The starting design is a 92-residue helical minibinder, modelled against a cyanovirin-N domain-containing protein from Aspergillus.

Target sequence: MNPKAVNAVLFALCVTRSVSATLFVNFTNYAAEDCAIRYGSSMLVPTYCVNIENFPIKSYGASVSSGECDDSSTSPVLNVFTEAGCNTGLFNTVALSTEPICINDETTVLSVSVACV

Starting binder sequence: NSASEIIEDLVIILAGIASGILKLENEKDIEEIKRLLRELGVEASDADIKELIRRLGEYVPMPFSREYKKYLDDLKIQLARMLGIDPEVVIQ

A model of the two together, with the target as the first chain:
Amino acid sequence: MNPKAVNAVLFALCVTRSVSATLFVNFTNYAAEDCAIRYGSSMLVPTYCVNIENFPIKSYGASVSSGECDDSSTSPVLNVFTEAGCNTGLFNTVALSTEPICINDETTVLSVSVACV
Amino acid sequence: NSASEIIEDLVIILAGIASGILKLENEKDIEEIKRLLRELGVEASDADIKELIRRLGEYVPMPFSREYKKYLDDLKIQLARMLGIDPEVVIQ
């Protein structure tokens, strides 16, 4: 048996294995209504809480940037909190897709997280 | 929105862009600034707005500092005076 031929077969078998792509969600907050005048963006992944600078928010947006929920029976949501740490102060829960959303809301967003529900 | 609410929104936006914590990226952003100014009876060109932001940037303090809060309050007073509005209306 040719050793290089065996290695090619083993490589091809490894390449065909399926892996879930990590879910990345872009969250953007804005100083004006209708997602105008961008403050900044945060890239979110499930299991992490991202704290946001204390800045007056008039609107915010989010979209799936890439990837998908690990559990195919679940769908991505954005949880928006008026307190840091994503434990208390849940203000809004928004369904996510690759289509960007814009929500007009006058609140101080202090943390955000992504969940698959 | 009252005039004091519009002045506060403008000051937050203009100082935020001047300090770099807010991004002025497209025509929608400029049009929102123009809309707020029109509510106060002011017409301004794109060039007027960009020049104002440039001038504000010459002396904008570090964002979120105590000096930045004072800078915002001073801008509210200056804008109120330019518009003929009692500065007491915009001070907290």
């Amino acid at each position: 048996m040719n050793p290089k031929a065996v290695n090619a077969v083993l490589f091809a078998l490894c390449v065909t294995r399926s892996v879930s792509a990590t879910l990345f969600v872009n969250f953007t907050n804005y100083a004006a209504e209708d997602c105008a005048i961008r403050y900044g963006s945060s890239m979110l992944v499930p299991t992490y809480c991202v704290n946001i600078e204390n800045f007056p928010i008039k609107s915010y947006g989010a979209s799936v940037s890439s990837g998908e929920c690990d559990d195919s029976s679940t769908s991505p949501v954005l949880n928006v909190f008026t307190e840091a740490g994503c434990n208390t102060g849940l203000f809004n829960t928004v369904a996510l897709s690759t289509e960007p959303i814009c929500i007009n809301d006058e609140t101080t967003v202090l943390s955000v997280s992504v969940a698959c529900v | 929105n009252s005039a004091s609410e519009i002045i506060e929104d403008l000051v937050i936006i203009l100082a935020g862009i001047a300090s770099g914590i807010l991004k002025l990226e497209n025509e929608k952003d400029i049009e929102e600034i123009k809309r707020l100014l029109r509510e106060l009876g002011v017409e301004a060109s794109d060039a007027d707005i960009k020049e104002l932001i440039r001038r504000l940037g010459e002396y904008v303090p570090m964002p979120f500092s105590r000096e930045y809060k004072k800078y915002l309050d001073d801008l509210k007073i200056q804008l109120a005076r330019m518009l003929g509005i009692d500065p007491e209306v915009v001070i907290q």

The binder's first two helices and the loop between them lie against a target loop running from A31 to R38. Binder I13, I17, L22 and I33 gather around target I37, while binder I12, I21, L22 and F64 meet target F55, and all of these but I12 also reach target Y39. Hydrogen bonds to the target's backbone and salt bridges to its R38 and K58 accompany this nonpolar packing. All structures and effects on binding described here come from a prediction model, not from laboratory tests.

Each round makes a replacement in the incumbent, the best binder so far, and compares the two. What happens with E32A, when the binder's E32, in helix 2, rests against target A32 and I37?

The predicted effect is positive, and E32A is carried forward. The alanine only grazes target A32, A36 and I37. Binder I13 picks up target A31, while binder L22 loses target F55 and binder F64 loses target Y39. The likely benefit is the removal of a negative charge from a nonpolar spot close to the target's acidic E33 and D34.

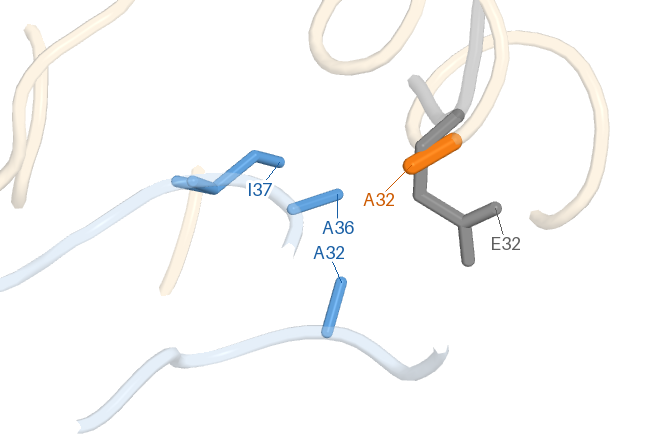
E32A is shown beside target A32, A36 and I37, with the old side chain gray, the new one orange and target residues blue. Here and below, any dashes link polar atoms that lie close in one sampled model; the discussion ignores those that don't recur across predictions.

Binder R35, also in helix 2, just brushes target E33 and D34. How does R35M compare?

It comes out behind in the prediction and is dropped. The methionine has no lasting contact with the target. Opposite charges attract even without a close salt bridge, so the arginine probably contributes by sitting near the acidic pair.

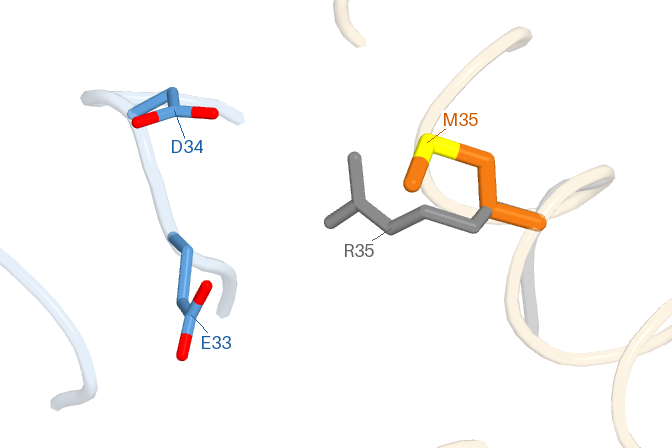
R35M is shown with target E33 and D34.

Binder D29, in helix 2, packs against target I37 and hydrogen-bonds to its backbone. What does D29L do?

Predicted affinity falls sharply, and the model cannot place the binder with confidence, so there are no new contacts to read. Leucine could suit the nonpolar side chain of I37, but its own side chain cannot form hydrogen bonds. The aspartate's small, precisely placed polar group is probably what is missed.

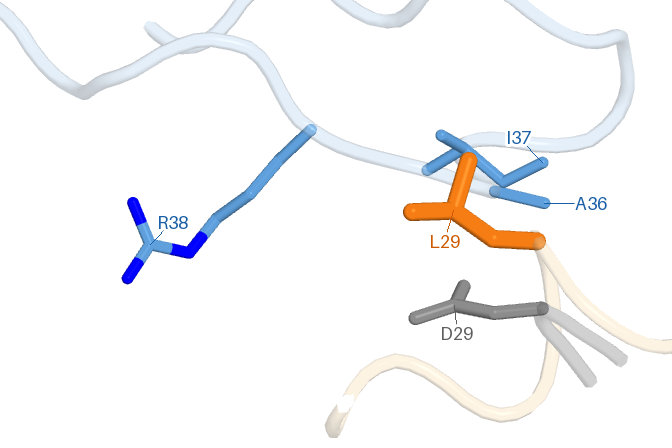
D29L is laid onto the earlier design's pose, near target A36, I37 and R38.

In the loop after helix 1, binder L22 nestles among target A31, I37 and Y39. What follows from L22Q?

The predicted effect is strongly negative, and no reliable pose emerges. Glutamine brings a polar amide into nonpolar surroundings, where it would likely give up water without finding new partners. It also lacks the forked shape with which leucine seems to fill this space.

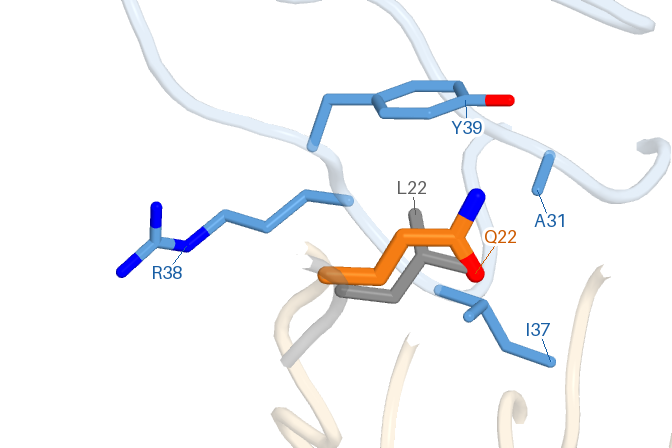
L22Q is laid onto the earlier design's pose, among target A31, I37, R38 and Y39.

Its neighbor, binder K23, leans on target R38, and their backbones share a hydrogen bond. How does K23P fare?

This replacement is expected to hurt, and the incumbent stays. Proline still touches R38, but the backbone bond disappears, and binder I17 and I33 both let go of target I37. A new salt bridge from binder R35 to target D34 does not make up the difference. Proline has no amide hydrogen to donate and restricts the backbone, and either feature could spoil the pairing.

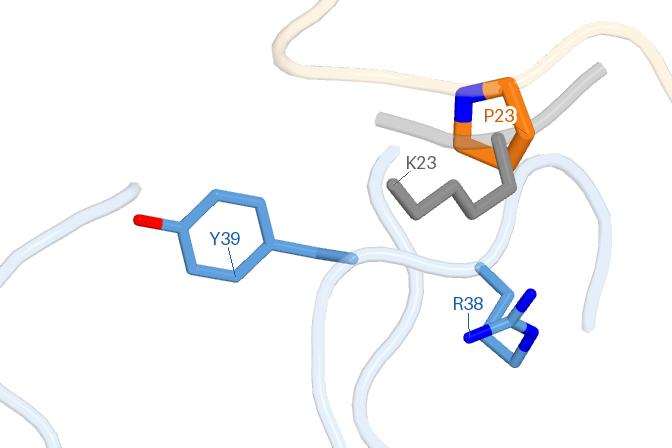
K23P is shown with target R38 and Y39.

Binder L36, in helix 2, has no consistent contact with the target. What is the effect of L36K?

Predicted affinity rises, and the incumbent now carries E32A+L36K. The lysine forms a salt bridge with target E33, although binder I13 loses its contact with target A31. Together with E32A and R35M, this suggests that helix 2 does better with more positive charge facing the target's acidic loop.

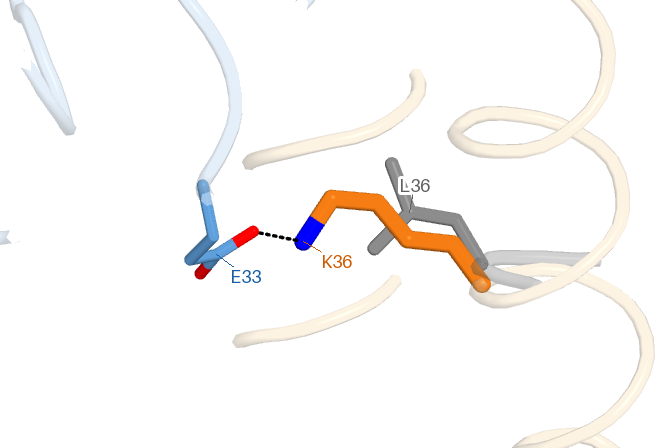
L36K is shown with target E33.

In this incumbent, binder K23 still lies against target R38 and pairs with its backbone. What does K23P do with L36K present?

It comes out behind in the prediction here too. Proline keeps touching R38 without the hydrogen bond, binder I17 leaves target I37, and binder I13 regains target A31. The backbone bond and the I17 contact vanish in both backgrounds, which strengthens the inference that this loop's backbone helps seat the binder.

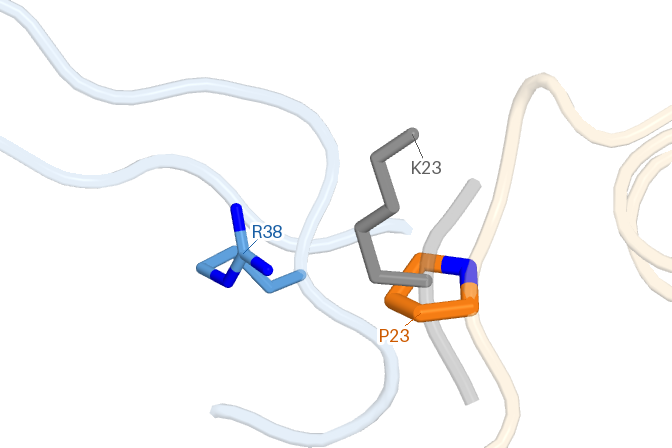
K23P is shown with target R38.

Binder D29 continues to touch target I37 and bond to its backbone. How does the prediction respond to D29E?

The replacement is expected to hurt badly, and the model finds no trustworthy arrangement for the complex. Glutamate keeps the charge and adds just one methylene group, so charge alone is not enough. A backbone partner has little freedom to move, and the longer side chain probably cannot meet it without displacing the binder.

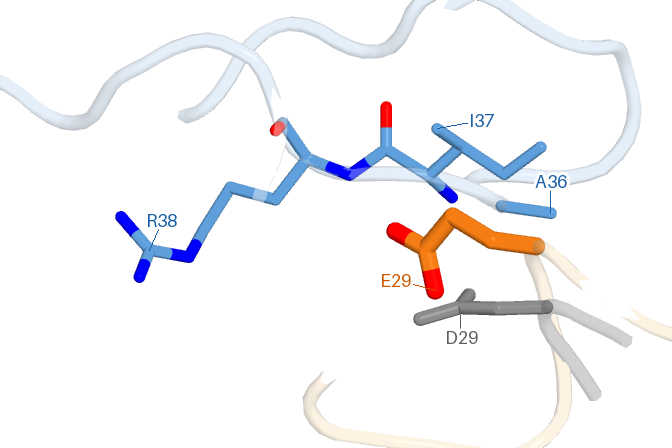
D29E is laid onto the earlier design's pose, near target A36, I37 and R38.

Over in helix 4, binder S65 makes no steady contact with the target. What comes of S65E?

The predicted effect is positive, giving an incumbent with E32A+L36K+S65E. The glutamate hydrogen-bonds to target Y39 and packs against both Y39 and E53. Binder R66 also gains a salt bridge with target E53, and binder Y68 settles onto target F55 and P56. Glutamate can reach farther than serine, and its bond may draw helix 4 into wider contact, with R66 offsetting the nearby negative charge.

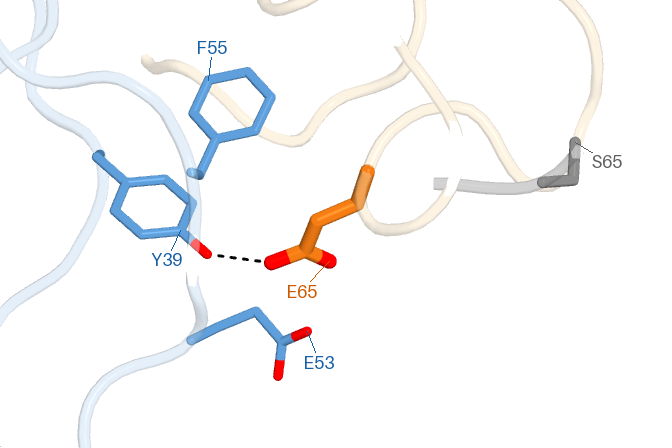
S65E is shown with target Y39, E53 and F55, with the old binder laid onto the new pose.

Binder L22 now touches target A31, I37, Y39 and F55. Where does L22I land?

It lands behind the incumbent in the prediction. Isoleucine keeps I37, Y39 and F55 but misses A31. Binder K23 loses both its packing and its backbone bond with target R38, and binder I17 loses target I37, while binder E65 gains target F55. Branching closer to the backbone probably shifts the loop, so shape appears to matter here as well as nonpolar character.

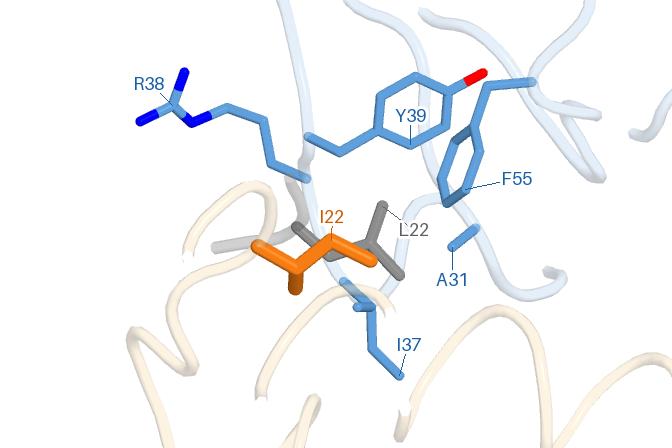
L22I is shown among target A31, I37, R38, Y39 and F55.

Farther along the same loop, binder E25 forms a salt bridge with target R38. What does E25F bring?

Predicted affinity falls, and the glutamate is kept. Phenylalanine can stack on arginine, but here it finds no stable target contact. Binder K23 also loses its hold on R38, backbone bond included, and binder I17 parts from target I37. The salt bridge may help keep this whole loop against the target.

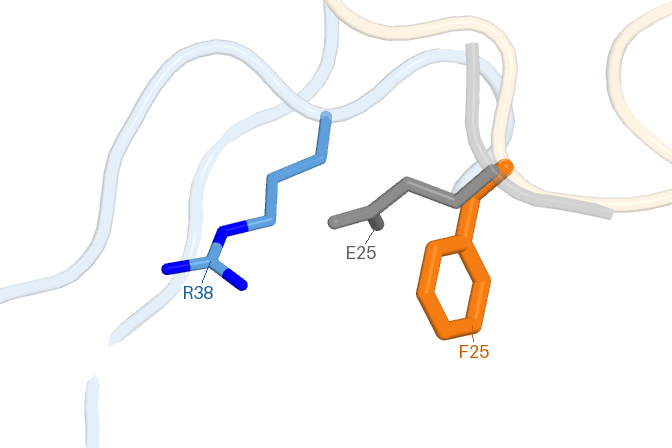
E25F is shown with target R38.

In helix 1, binder I12 sits against target F55 and P56. How does I12K turn out?

Its predicted effect is negative. Lysine keeps the contact with P56 but loses F55, and the salt bridge between binder K36 and target E33 also goes. A flexible, charged side chain is probably a poorer cover for an aromatic ring than compact isoleucine.

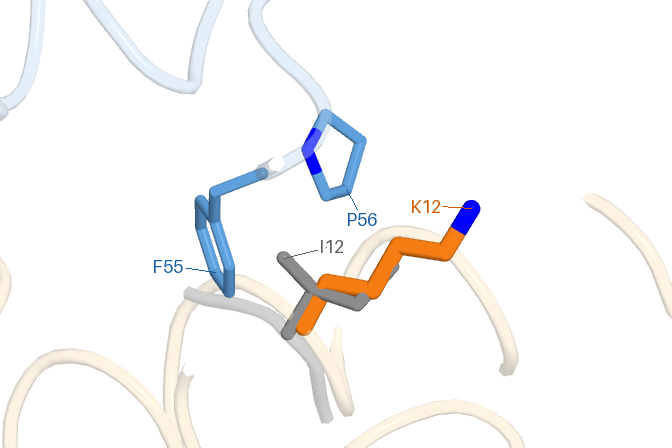
I12K is shown with target F55 and P56.

Returning to binder D29, with its packing and backbone bond at target I37, what does D29Q do?

It comes out far behind in the prediction. Glutamine still touches I37, but bonds to the backbone of target A36 instead. Binder K23 loses its packing and bond with target R38, and binder I17 loses target I37. With leucine, glutamate and glutamine all costly, the position seems to need both the short reach and the hydrogen-bonding geometry of aspartate.

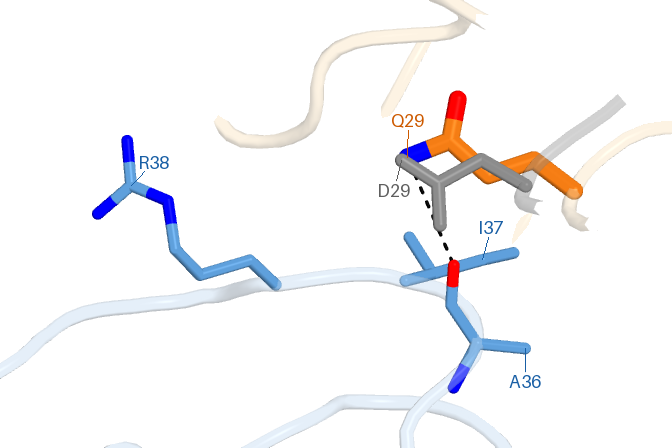
D29Q is shown with target A36, I37 and R38.

Binder I21, in the loop, rests on the rings of target Y39 and F55. What changes with I21L?

The replacement is expected to hurt, although leucine touches both rings too. Binder E65 moves from target E53 toward N54 and F55, and binder R66 loses its salt bridge with E53. The contacts at position 21 do not explain the result, but the altered branching may nudge helix 4.

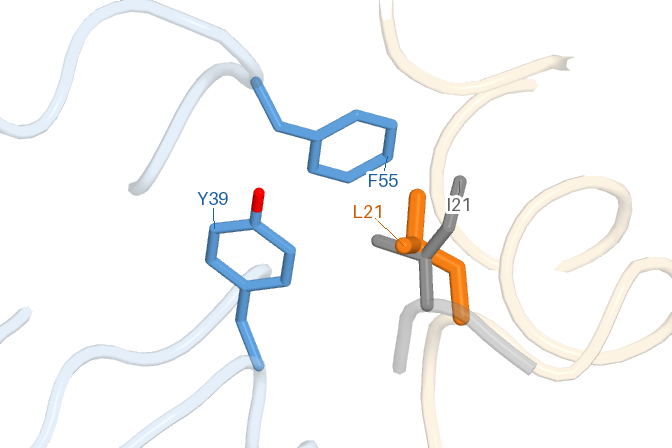
I21L is shown with target Y39 and F55.

Binder E25 retains its salt bridge to target R38 in the incumbent. How does E25L compare?

Predicted affinity falls. Leucine only skims R38, and no other contact changes. Because the K23 backbone bond survives this time, the lost charge pairing is the simplest explanation shared by both replacements at position 25.

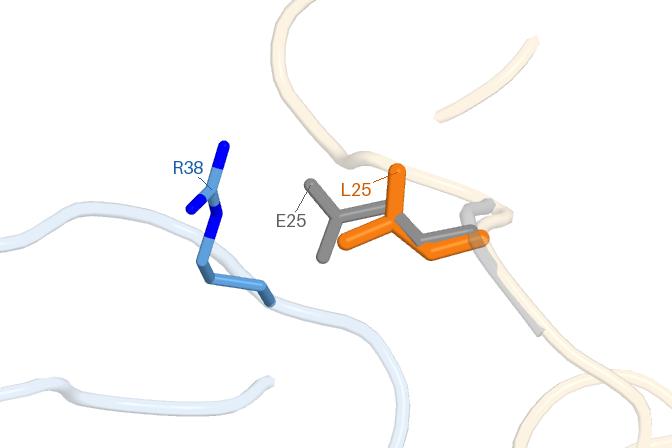
E25L is shown with target R38.

In helix 1, binder D9 makes a salt bridge with target K58. What is the effect of D9E?

Predicted affinity is essentially unchanged, so the incumbent stands. Glutamate keeps the salt bridge and adds packing against K58, while binder K36 loses its bridge to target E33. A flexible lysine can presumably adjust to either acid, as the backbone facing binder D29 cannot.

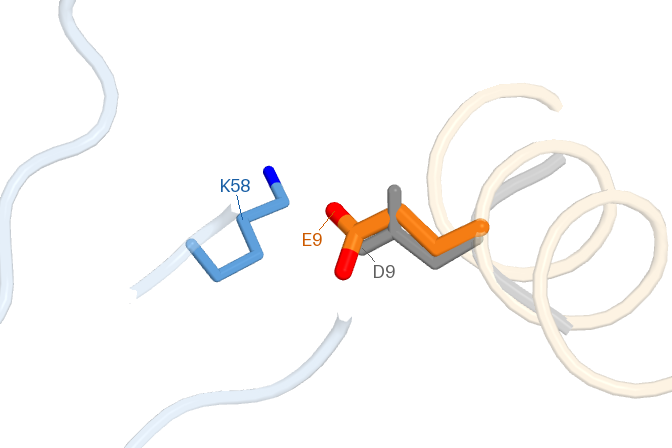
D9E is shown with target K58.

The best design overall is E32A+L36K+S65E, which comes out far ahead of the start in the prediction and has a confidently modelled interface.

Final binder sequence: NSASEIIEDLVIILAGIASGILKLENEKDIEAIKRKLRELGVEASDADIKELIRRLGEYVPMPFEREYKKYLDDLKIQLARMLGIDPEVVIQ

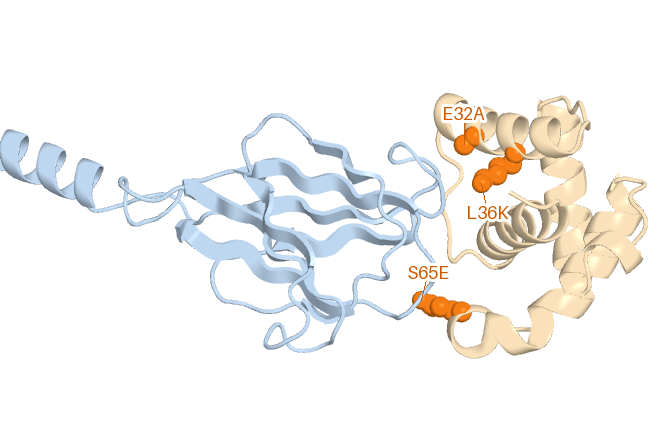
The final complex is shown with the target pale blue, the binder pale orange and the side chains that differ from the start as orange spheres.

For this target, the predictions favor a closely fitted nonpolar core over its I37, Y39 and F55, with leucine at binder position 22 and isoleucine at 12 and 21. They also favor hydrogen bonds to the target's backbone: aspartate at binder 29, the most sensitive position tried, meets target I37, and the backbone of binder 23 pairs with target R38.

Around that core, they favor acids at binder 25 and 9 facing target R38 and K58, with either aspartate or glutamate at 9. Near target E33 and D34, they prefer a small neutral residue at binder 32 and positive charges at 35 and 36. Glutamate at binder 65 reaches target Y39, with binder R66 and Y68 extending the interface to target E53, F55 and P56.

The changes to avoid, by these predictions, are polar or charged side chains at binder 12 and 22, proline at 23, nonpolar residues at 25 and 35, and longer or nonpolar side chains at 29. Even exchanging leucine and isoleucine at 21 or 22 carries a predicted cost.